# Nanobody variants against Streptomyces Beta-Ig-H3/fasciclin

The target is Beta-Ig-H3/fasciclin from Streptomyces, possibly a single domain of it: MLTLARLARLGLAVGAAAVLAAGLSTSAQAATGALRYFSISGQEFRITNPSDNVCINLQVRPDLIANQTDKTMSVYSGADCTAFVLNLEPGRSVAHIGGPRSVRFIG

The starting nanobody, numbered sequentially along its chain, is: QLQLVESGGGLVQAGGSMRLSCAASGSISGYIVGWHRQAPGKQRELVAAIPGTSTIPDDSVKGRFTISRDNTKNTVYLQMNSLKVEDTAVYYCARSNGRGGVPAYWGQGTQVTVSS

Predicted structure:
Amino acid sequence: MLTLARLARLGLAVGAAAVLAAGLSTSAQAATGALRYFSISGQEFRITNPSDNVCINLQVRPDLIANQTDKTMSVYSGADCTAFVLNLEPGRSVAHIGGPRSVRFIG
Amino acid sequence: QLQLVESGGGLVQAGGSMRLSCAASGSISGYIVGWHRQAPGKQRELVAAIPGTSTIPDDSVKGRFTISRDNTKNTVYLQMNSLKVEDTAVYYCARSNGRGGVPAYWGQGTQVTVSS
């Protein structure tokens, strides 16, 4: 499915301003696999096939994040992908990093 | 005040096995516990964790390392099989604090050296 986000980016670039940069000129895609994250009490939250190149605000501040997808994920301490912390490559996990708030998969 | 003491490290041949233990001075029940490692010149990285009853091994060790814990003994284990030279590192045990934004507790580390 060609997403409205792709057409909207092109339309906004023509009509409004150049603030919308087409990311890597790719269609909106998803990482394959699962983002698994765990609250401080060990409760699991899971996002299957997360969308790439968009900011995802986490449902809780996790104490453990496992990137079980095929794409690198940027991790942020603030909401809406503010305050970068680290990049988490496919298959990697991190714990005890201060309860990050949001992530973005790099497509 | 919580103390974590790792043991079981040492020198081992590639392809060999080793079991690490981490004894805690207090409860580990209800906390995320795990093992991290730091190889020379690299950042510390998670090896495996137990968030509750599930285990989360890093892909670099999946199928070779098994994390487990005994809450009645306040002890965390790492069984390492099929060791590779790239597994050479200082291994650290960690337990969550129980509050977000508060640093976890860490042990002093135990050296694992895998020779070819």

Every complex described here is a computed model, and every outcome is a prediction drawn from such models rather than a measurement.

## CDR2 and CDR3 along the target's strands and loops

The first candidate, p.Asp58Tyr in CDR2, is expected to be a far weaker binder than the starting design, which remains the baseline. Binder Asp58 forms a salt bridge with target Arg92. The neutral tyrosine lies instead against target Phe38, Leu64, Ala66 and Ser93, and binder Asp59 loses its backbone hydrogen bond to target Gly91. The new packing apparently cannot repay the lost polar contacts.

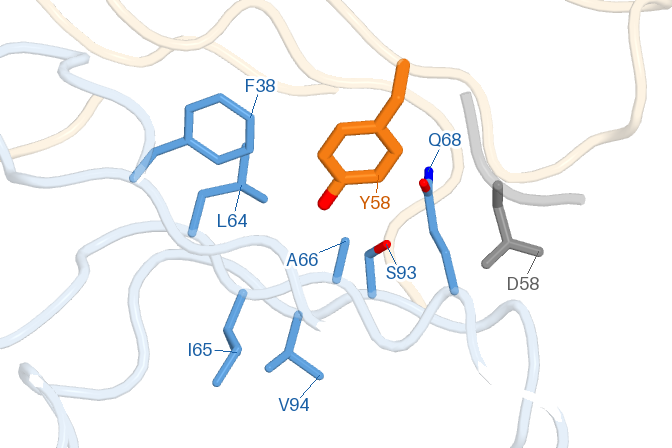
The change p.Asp58Tyr, with the old binder laid onto the new pose, shows the old side chain in gray, the new in orange, and target residues including Phe38, Leu64, Ala66 and Ser93 in blue. Each close-up shows one of several predicted models, with close polar atoms joined by dashes; some don't hold up in repeat predictions, and the text doesn't count them.

In CDR3, p.Pro103Ser comes out ahead in the prediction and joins the baseline. The proline has no stable contact with the target, whereas the serine rests against target His96. Removing the proline ring may free the backbone to settle there.

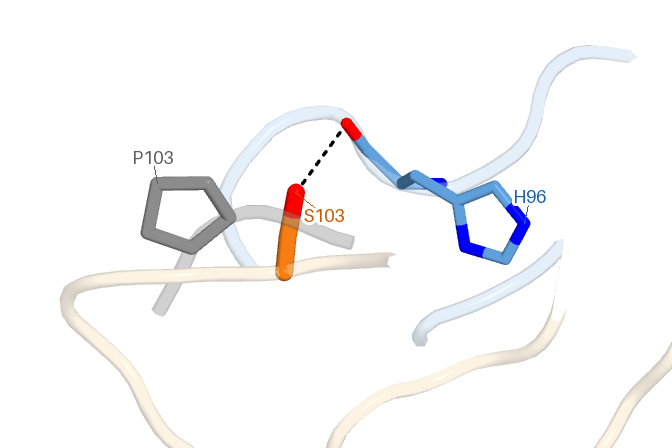
The change p.Pro103Ser is shown with target His96.

Together, p.Pro51Phe and p.Ser96Thr are expected to hurt greatly. Binder Pro51 sits against the hydrophobic target residues Phe38 and Leu64, but phenylalanine meets target Gly42 instead. Binder Thr96 contacts target Asp63, while binder Ala49 and Trp106 lose target Leu64 and His96, respectively. The large ring may fit poorly, although this pair cannot separate the two effects.

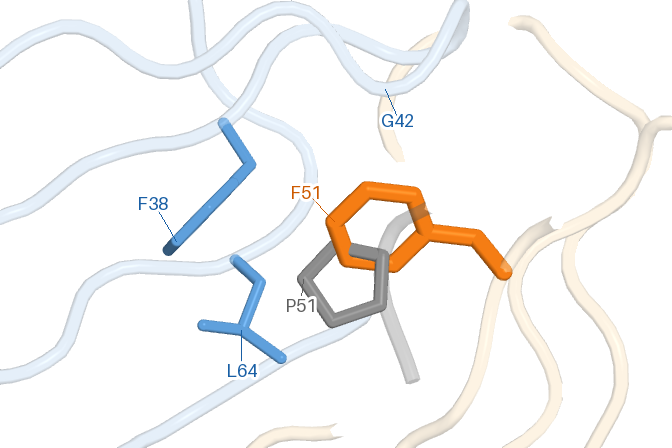
The change p.Pro51Phe is shown with target Phe38, Gly42 and Leu64.

The candidate with p.Gly30Ala and p.Ala104Tyr comes out behind in the prediction. Binder position 30 only grazes target Ile40 and Ser41 in either form. Tyr104 keeps the alanine's contact with target His96 and adds a hydrogen bond to the backbone of target Gly98, but binder Trp106 loses its own contact with that histidine. An added hydrogen bond does not guarantee a better design.

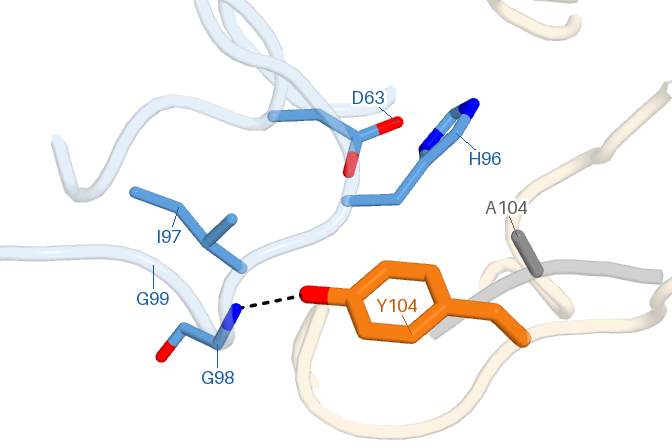
The change p.Ala104Tyr appears beside target Asp63, His96, Ile97, Gly98 and Gly99.

With p.Ile56Leu, predicted binding is about the same, and the baseline stands. The side chain keeps target Leu64 and trades target Phe38 for Ala66, while binder Gly101 gains a backbone hydrogen bond to target Gly98. This hydrophobic patch seems to accept either aliphatic shape.

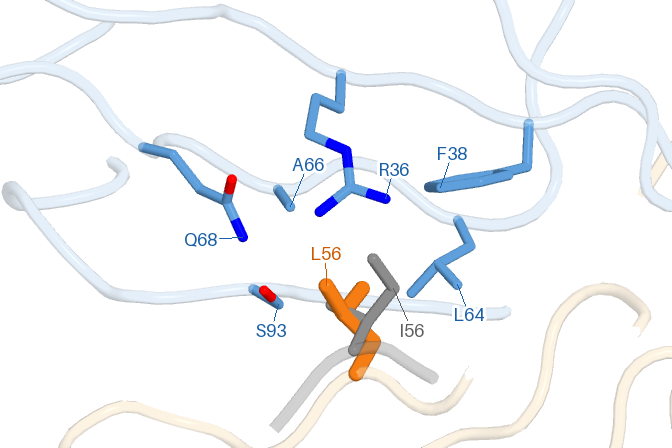
The change p.Ile56Leu is shown among target residues including Phe38, Leu64 and Ala66.

Nearby, p.Ala49Ile is expected to give a much weaker binder. Both residues touch target Leu64, so the contacts do not explain the drop. One possibility is that the site has too little room for a branched side chain.

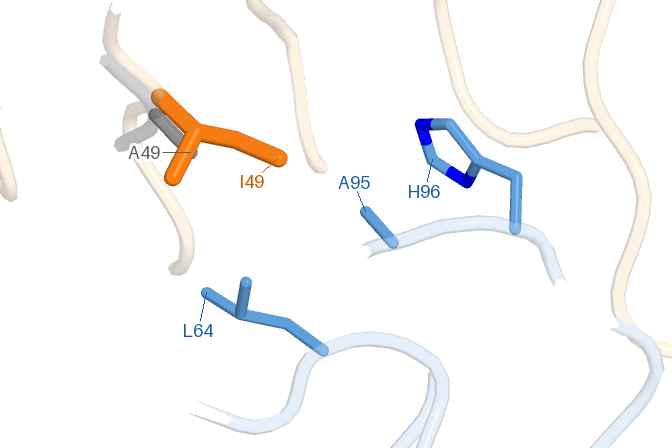
The change p.Ala49Ile is shown with target Leu64, Ala95 and His96.

## Around target Ile40, Leu64 and His96

The CDR1 change p.Gly30Thr leaves the prediction essentially level and is not kept. Glycine brushes target Ile40 and Ser41, and threonine brushes only Ser41. A position so peripheral probably has little influence.

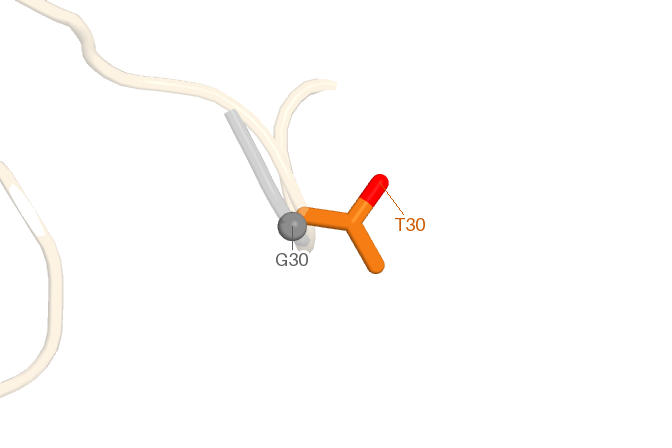
The change p.Gly30Thr is shown with no target residue near enough to draw.

In CDR3, p.Gly98Phe is expected neither to help nor to hurt, so glycine stays. The ring turns a glancing contact with target Ile40 into real packing. That pairing is chemically reasonable, but any benefit may be offset by losing the glycine's backbone freedom.

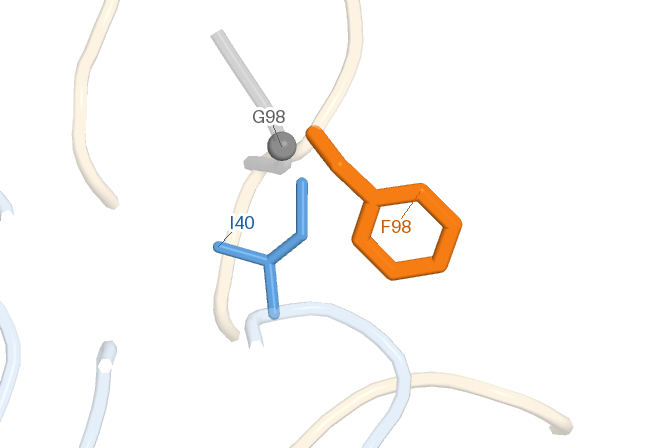
The binder change p.Gly98Phe appears beside target Ile40.

The candidate p.Ala104Leu falls far behind in the prediction. Leucine still contacts target His96, but binder Trp106 no longer does, as in the candidate carrying Tyr104. Since this change comes alone, it gives clearer evidence that bulk at position 104 is unwelcome.

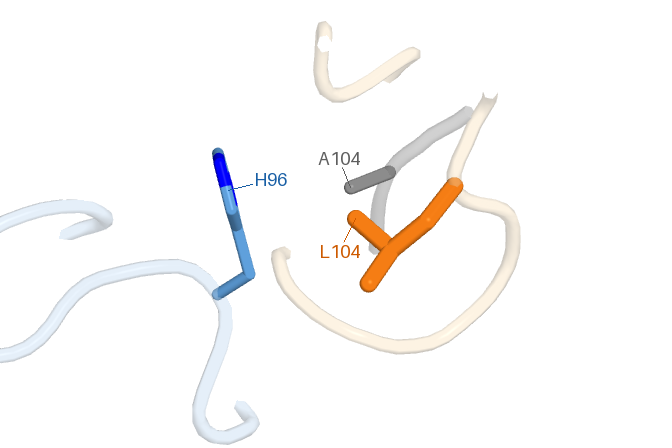
The change p.Ala104Leu is shown with target His96.

Combining p.Ile32Trp with p.Ser96Lys is expected to weaken binding greatly. In the baseline, binder Ile32 lies against target Gly42 and Asp63, and binder Ser96 skims target Ile40, Asp63 and His96. Lysine could in principle pair with the aspartate, but the variant cannot be placed reliably on the target. Its contacts are unknown, and neither change can be singled out.

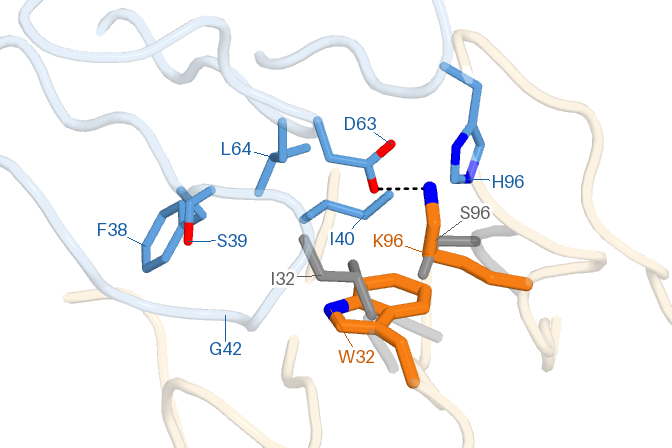
The changes p.Ile32Trp and p.Ser96Lys are shown with target residues including Ile40, Gly42, Asp63 and His96.

The prediction puts p.Ala49Tyr far behind the baseline. Tyrosine gives up the alanine's contact with target Leu64 and reaches target Ala95 and His96, hydrogen bonding to the latter. Both an aliphatic and an aromatic replacement fare badly here, which suggests that size is the problem.

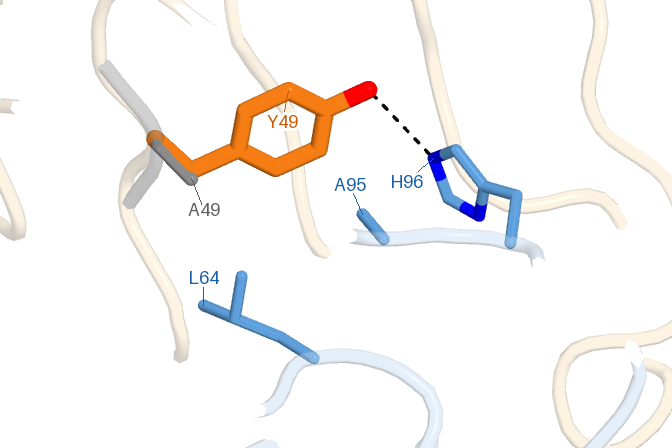
The change p.Ala49Tyr appears with target Leu64, Ala95 and His96.

The change p.Ala104Gly is expected to hurt. Without the methyl group, the position has no lasting contact with target His96. Taken with the leucine result, this suggests that alanine is just large enough to reach the histidine without crowding it.

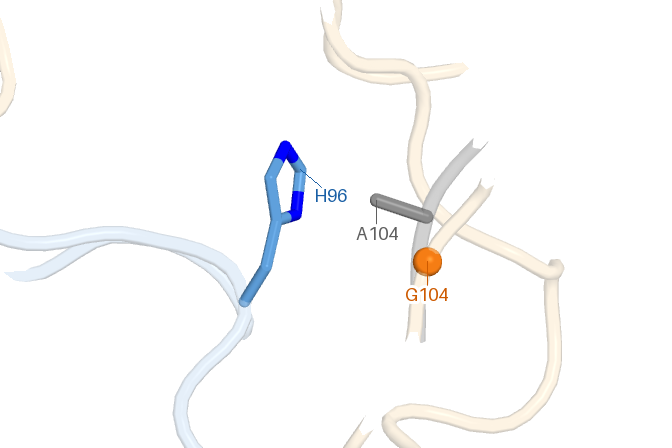
The change p.Ala104Gly is shown with target His96.

Pairing p.Pro51Ala with p.Ile56Val comes out about even in the prediction, and neither is carried forward. Val56 keeps target Phe38 and Leu64, Ala51 keeps only Phe38, and binder Ser54 gains contact with that ring. Binder Ile32 loses target Gly42 and binder Trp106 loses target His96, so those losses need not be costly in themselves. Smaller nonpolar residues seem tolerable here, at least in combination.

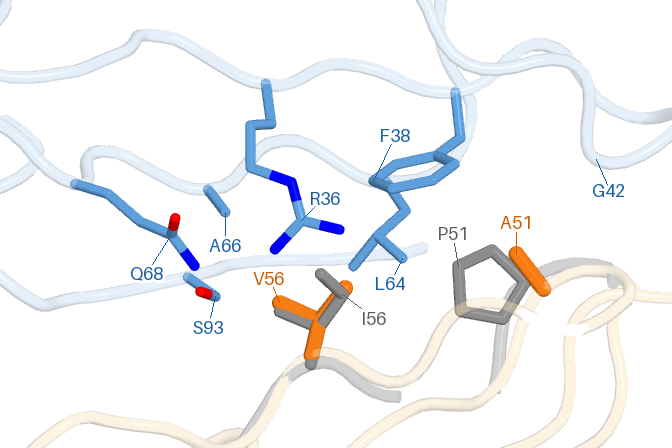
The changes p.Pro51Ala and p.Ile56Val are shown with target residues including Phe38, Gly42 and Leu64.

## The target's Gly98 loop and Arg92 strand

The candidate with p.Ser96Gly and p.Val102Tyr is expected to be a stronger binder, and both changes enter the baseline. Binder Val102 makes no consistent contact, whereas Tyr102 nestles among target Ile40, Arg61, Pro62, Asp63, Gly98 and Gly99. Its backbone also hydrogen bonds to that of target Gly98. A broad ring with a polar tip suits such a mixed surface. Binder Gly96 only skims target Asp63 and His96, but it may supply room or flexibility, so the credit belongs to the pair.

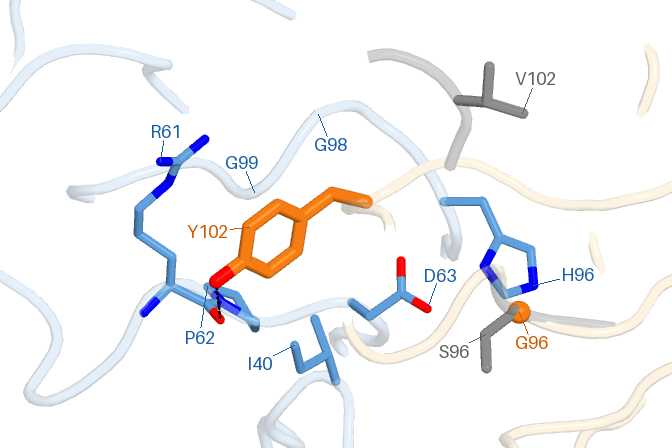
The changes p.Ser96Gly and p.Val102Tyr, with the old binder laid onto the new pose, are shown with target Ile40, Arg61, Pro62, Asp63, His96, Gly98 and Gly99.

On this new baseline, p.Asp58Tyr again comes out far behind in the prediction. This time the tyrosine stays against target Arg92 and hydrogen bonds to it, while binder Tyr102 loses its backbone bond to target Gly98. The salt bridge disappears in both tests of this change, which suggests that the negative charge is what matters.

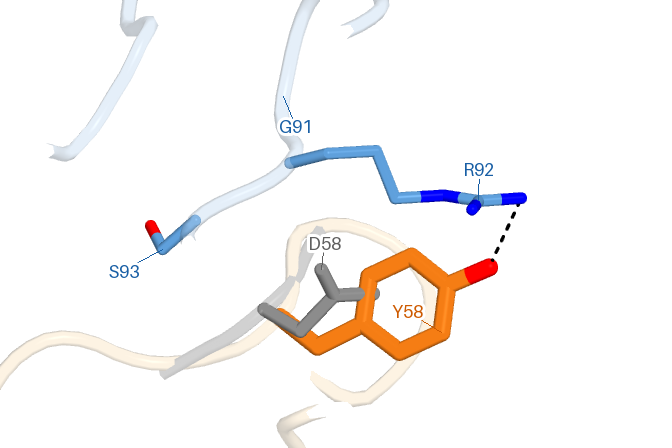
The change p.Asp58Tyr is shown with target Gly91, Arg92 and Ser93.

A far weaker binder is expected from p.Gly96Tyr with p.Tyr102Leu. The pair removes the ring that spans the target's loops and puts a large residue where glycine hardly reached the target. No dependable bound arrangement emerges, so lost packing and crowding are both only possible explanations.

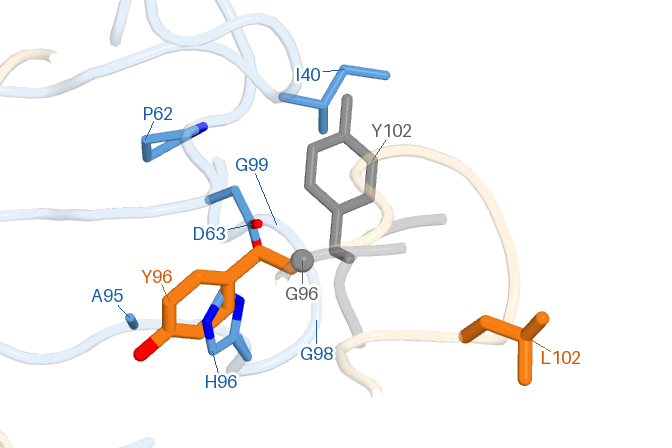
The changes p.Gly96Tyr and p.Tyr102Leu, with the variant laid onto the earlier design's pose, appear with target residues including Ile40, Pro62, Asp63, His96 and Gly98.

In CDR2, p.Pro57Tyr is expected to help and is carried into the baseline. Proline has no persistent target contact, and tyrosine merely grazes target Gly91, so direct contact explains little. Elsewhere, binder Ser54 gains packing against target Phe38 and a hydrogen bond to target Glu44. Target Leu64 gains binder Leu46 as a partner and loses binder Ala49 and Pro51. The benefit may be indirect, with the loss of proline letting CDR2 settle differently.

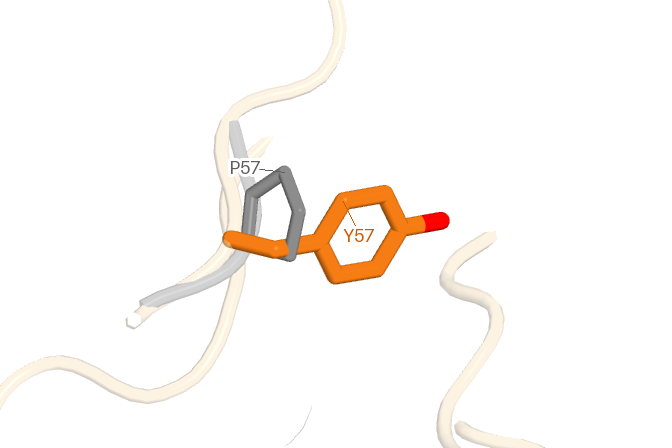
The change p.Pro57Tyr is shown with no target residue near enough to draw.

The candidate with p.Pro51Leu and p.Ala104His lands far behind in the prediction. Leu51 keeps target Phe38 and adds Gly42, while His104 stays on target His96 and hydrogen bonds to it and to target Asp63. However, binder Ile32 loses target Gly42, and binder Tyr102 loses its backbone bond to target Gly98. Either enlargement could be responsible, as earlier candidates with larger residues at these positions also fall behind.

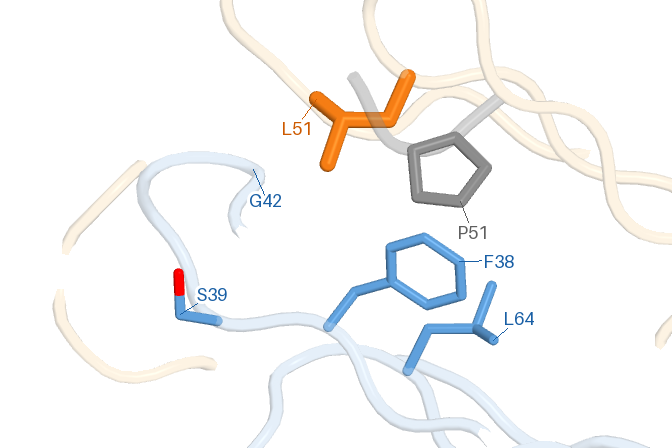
The change p.Pro51Leu is shown with target Phe38, Ser39, Gly42 and Leu64.

## The whole interface

The best design carries p.Pro57Tyr, p.Ser96Gly, p.Val102Tyr and p.Pro103Ser. It is expected to be a far stronger binder than the start, and its interface is modelled with confidence.

Its sequence is: QLQLVESGGGLVQAGGSMRLSCAASGSISGYIVGWHRQAPGKQRELVAAIPGTSTIYDDSVKGRFTISRDNTKNTVYLQMNSLKVEDTAVYYCARGNGRGGYSAYWGQGTQVTVSS

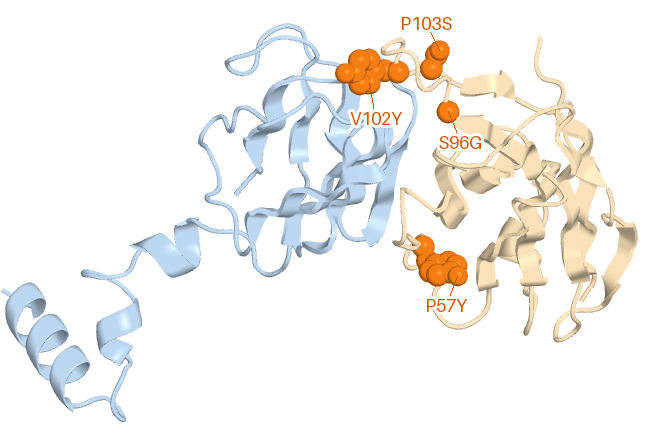
The whole complex is shown with the target in pale blue, the binder in pale orange, and side chains that differ from the start as orange spheres.

Around target Arg92, the predictions favor negative charge. Binder Glu45 and Asp58 form salt bridges with it, beside the backbone hydrogen bond from binder Asp59 to target Gly91. Of these binder positions only 58 is tested, and tyrosine is a poor substitute there.

Across the patch formed by target Phe38 and Leu64, they favor small to medium nonpolar side chains, supplied by binder Ile32, Leu46, Pro51 and Ile56. Position 56 tolerates similar aliphatic residues. Alongside, binder Ser54 hydrogen bonds to target Glu44, and tyrosine is preferred to proline at binder position 57.

In CDR3, they favor Tyr102 against the target's loops, paired with binder Gly96, and serine over proline at 103. Binder Ala104 and framework Trp106 cover target His96.

The predictions argue against removing the charge at binder position 58, enlarging Ala49, and either enlarging or trimming Ala104. Bulky residues at binder positions 32, 51 and 96 also look risky, though that evidence comes only from paired changes.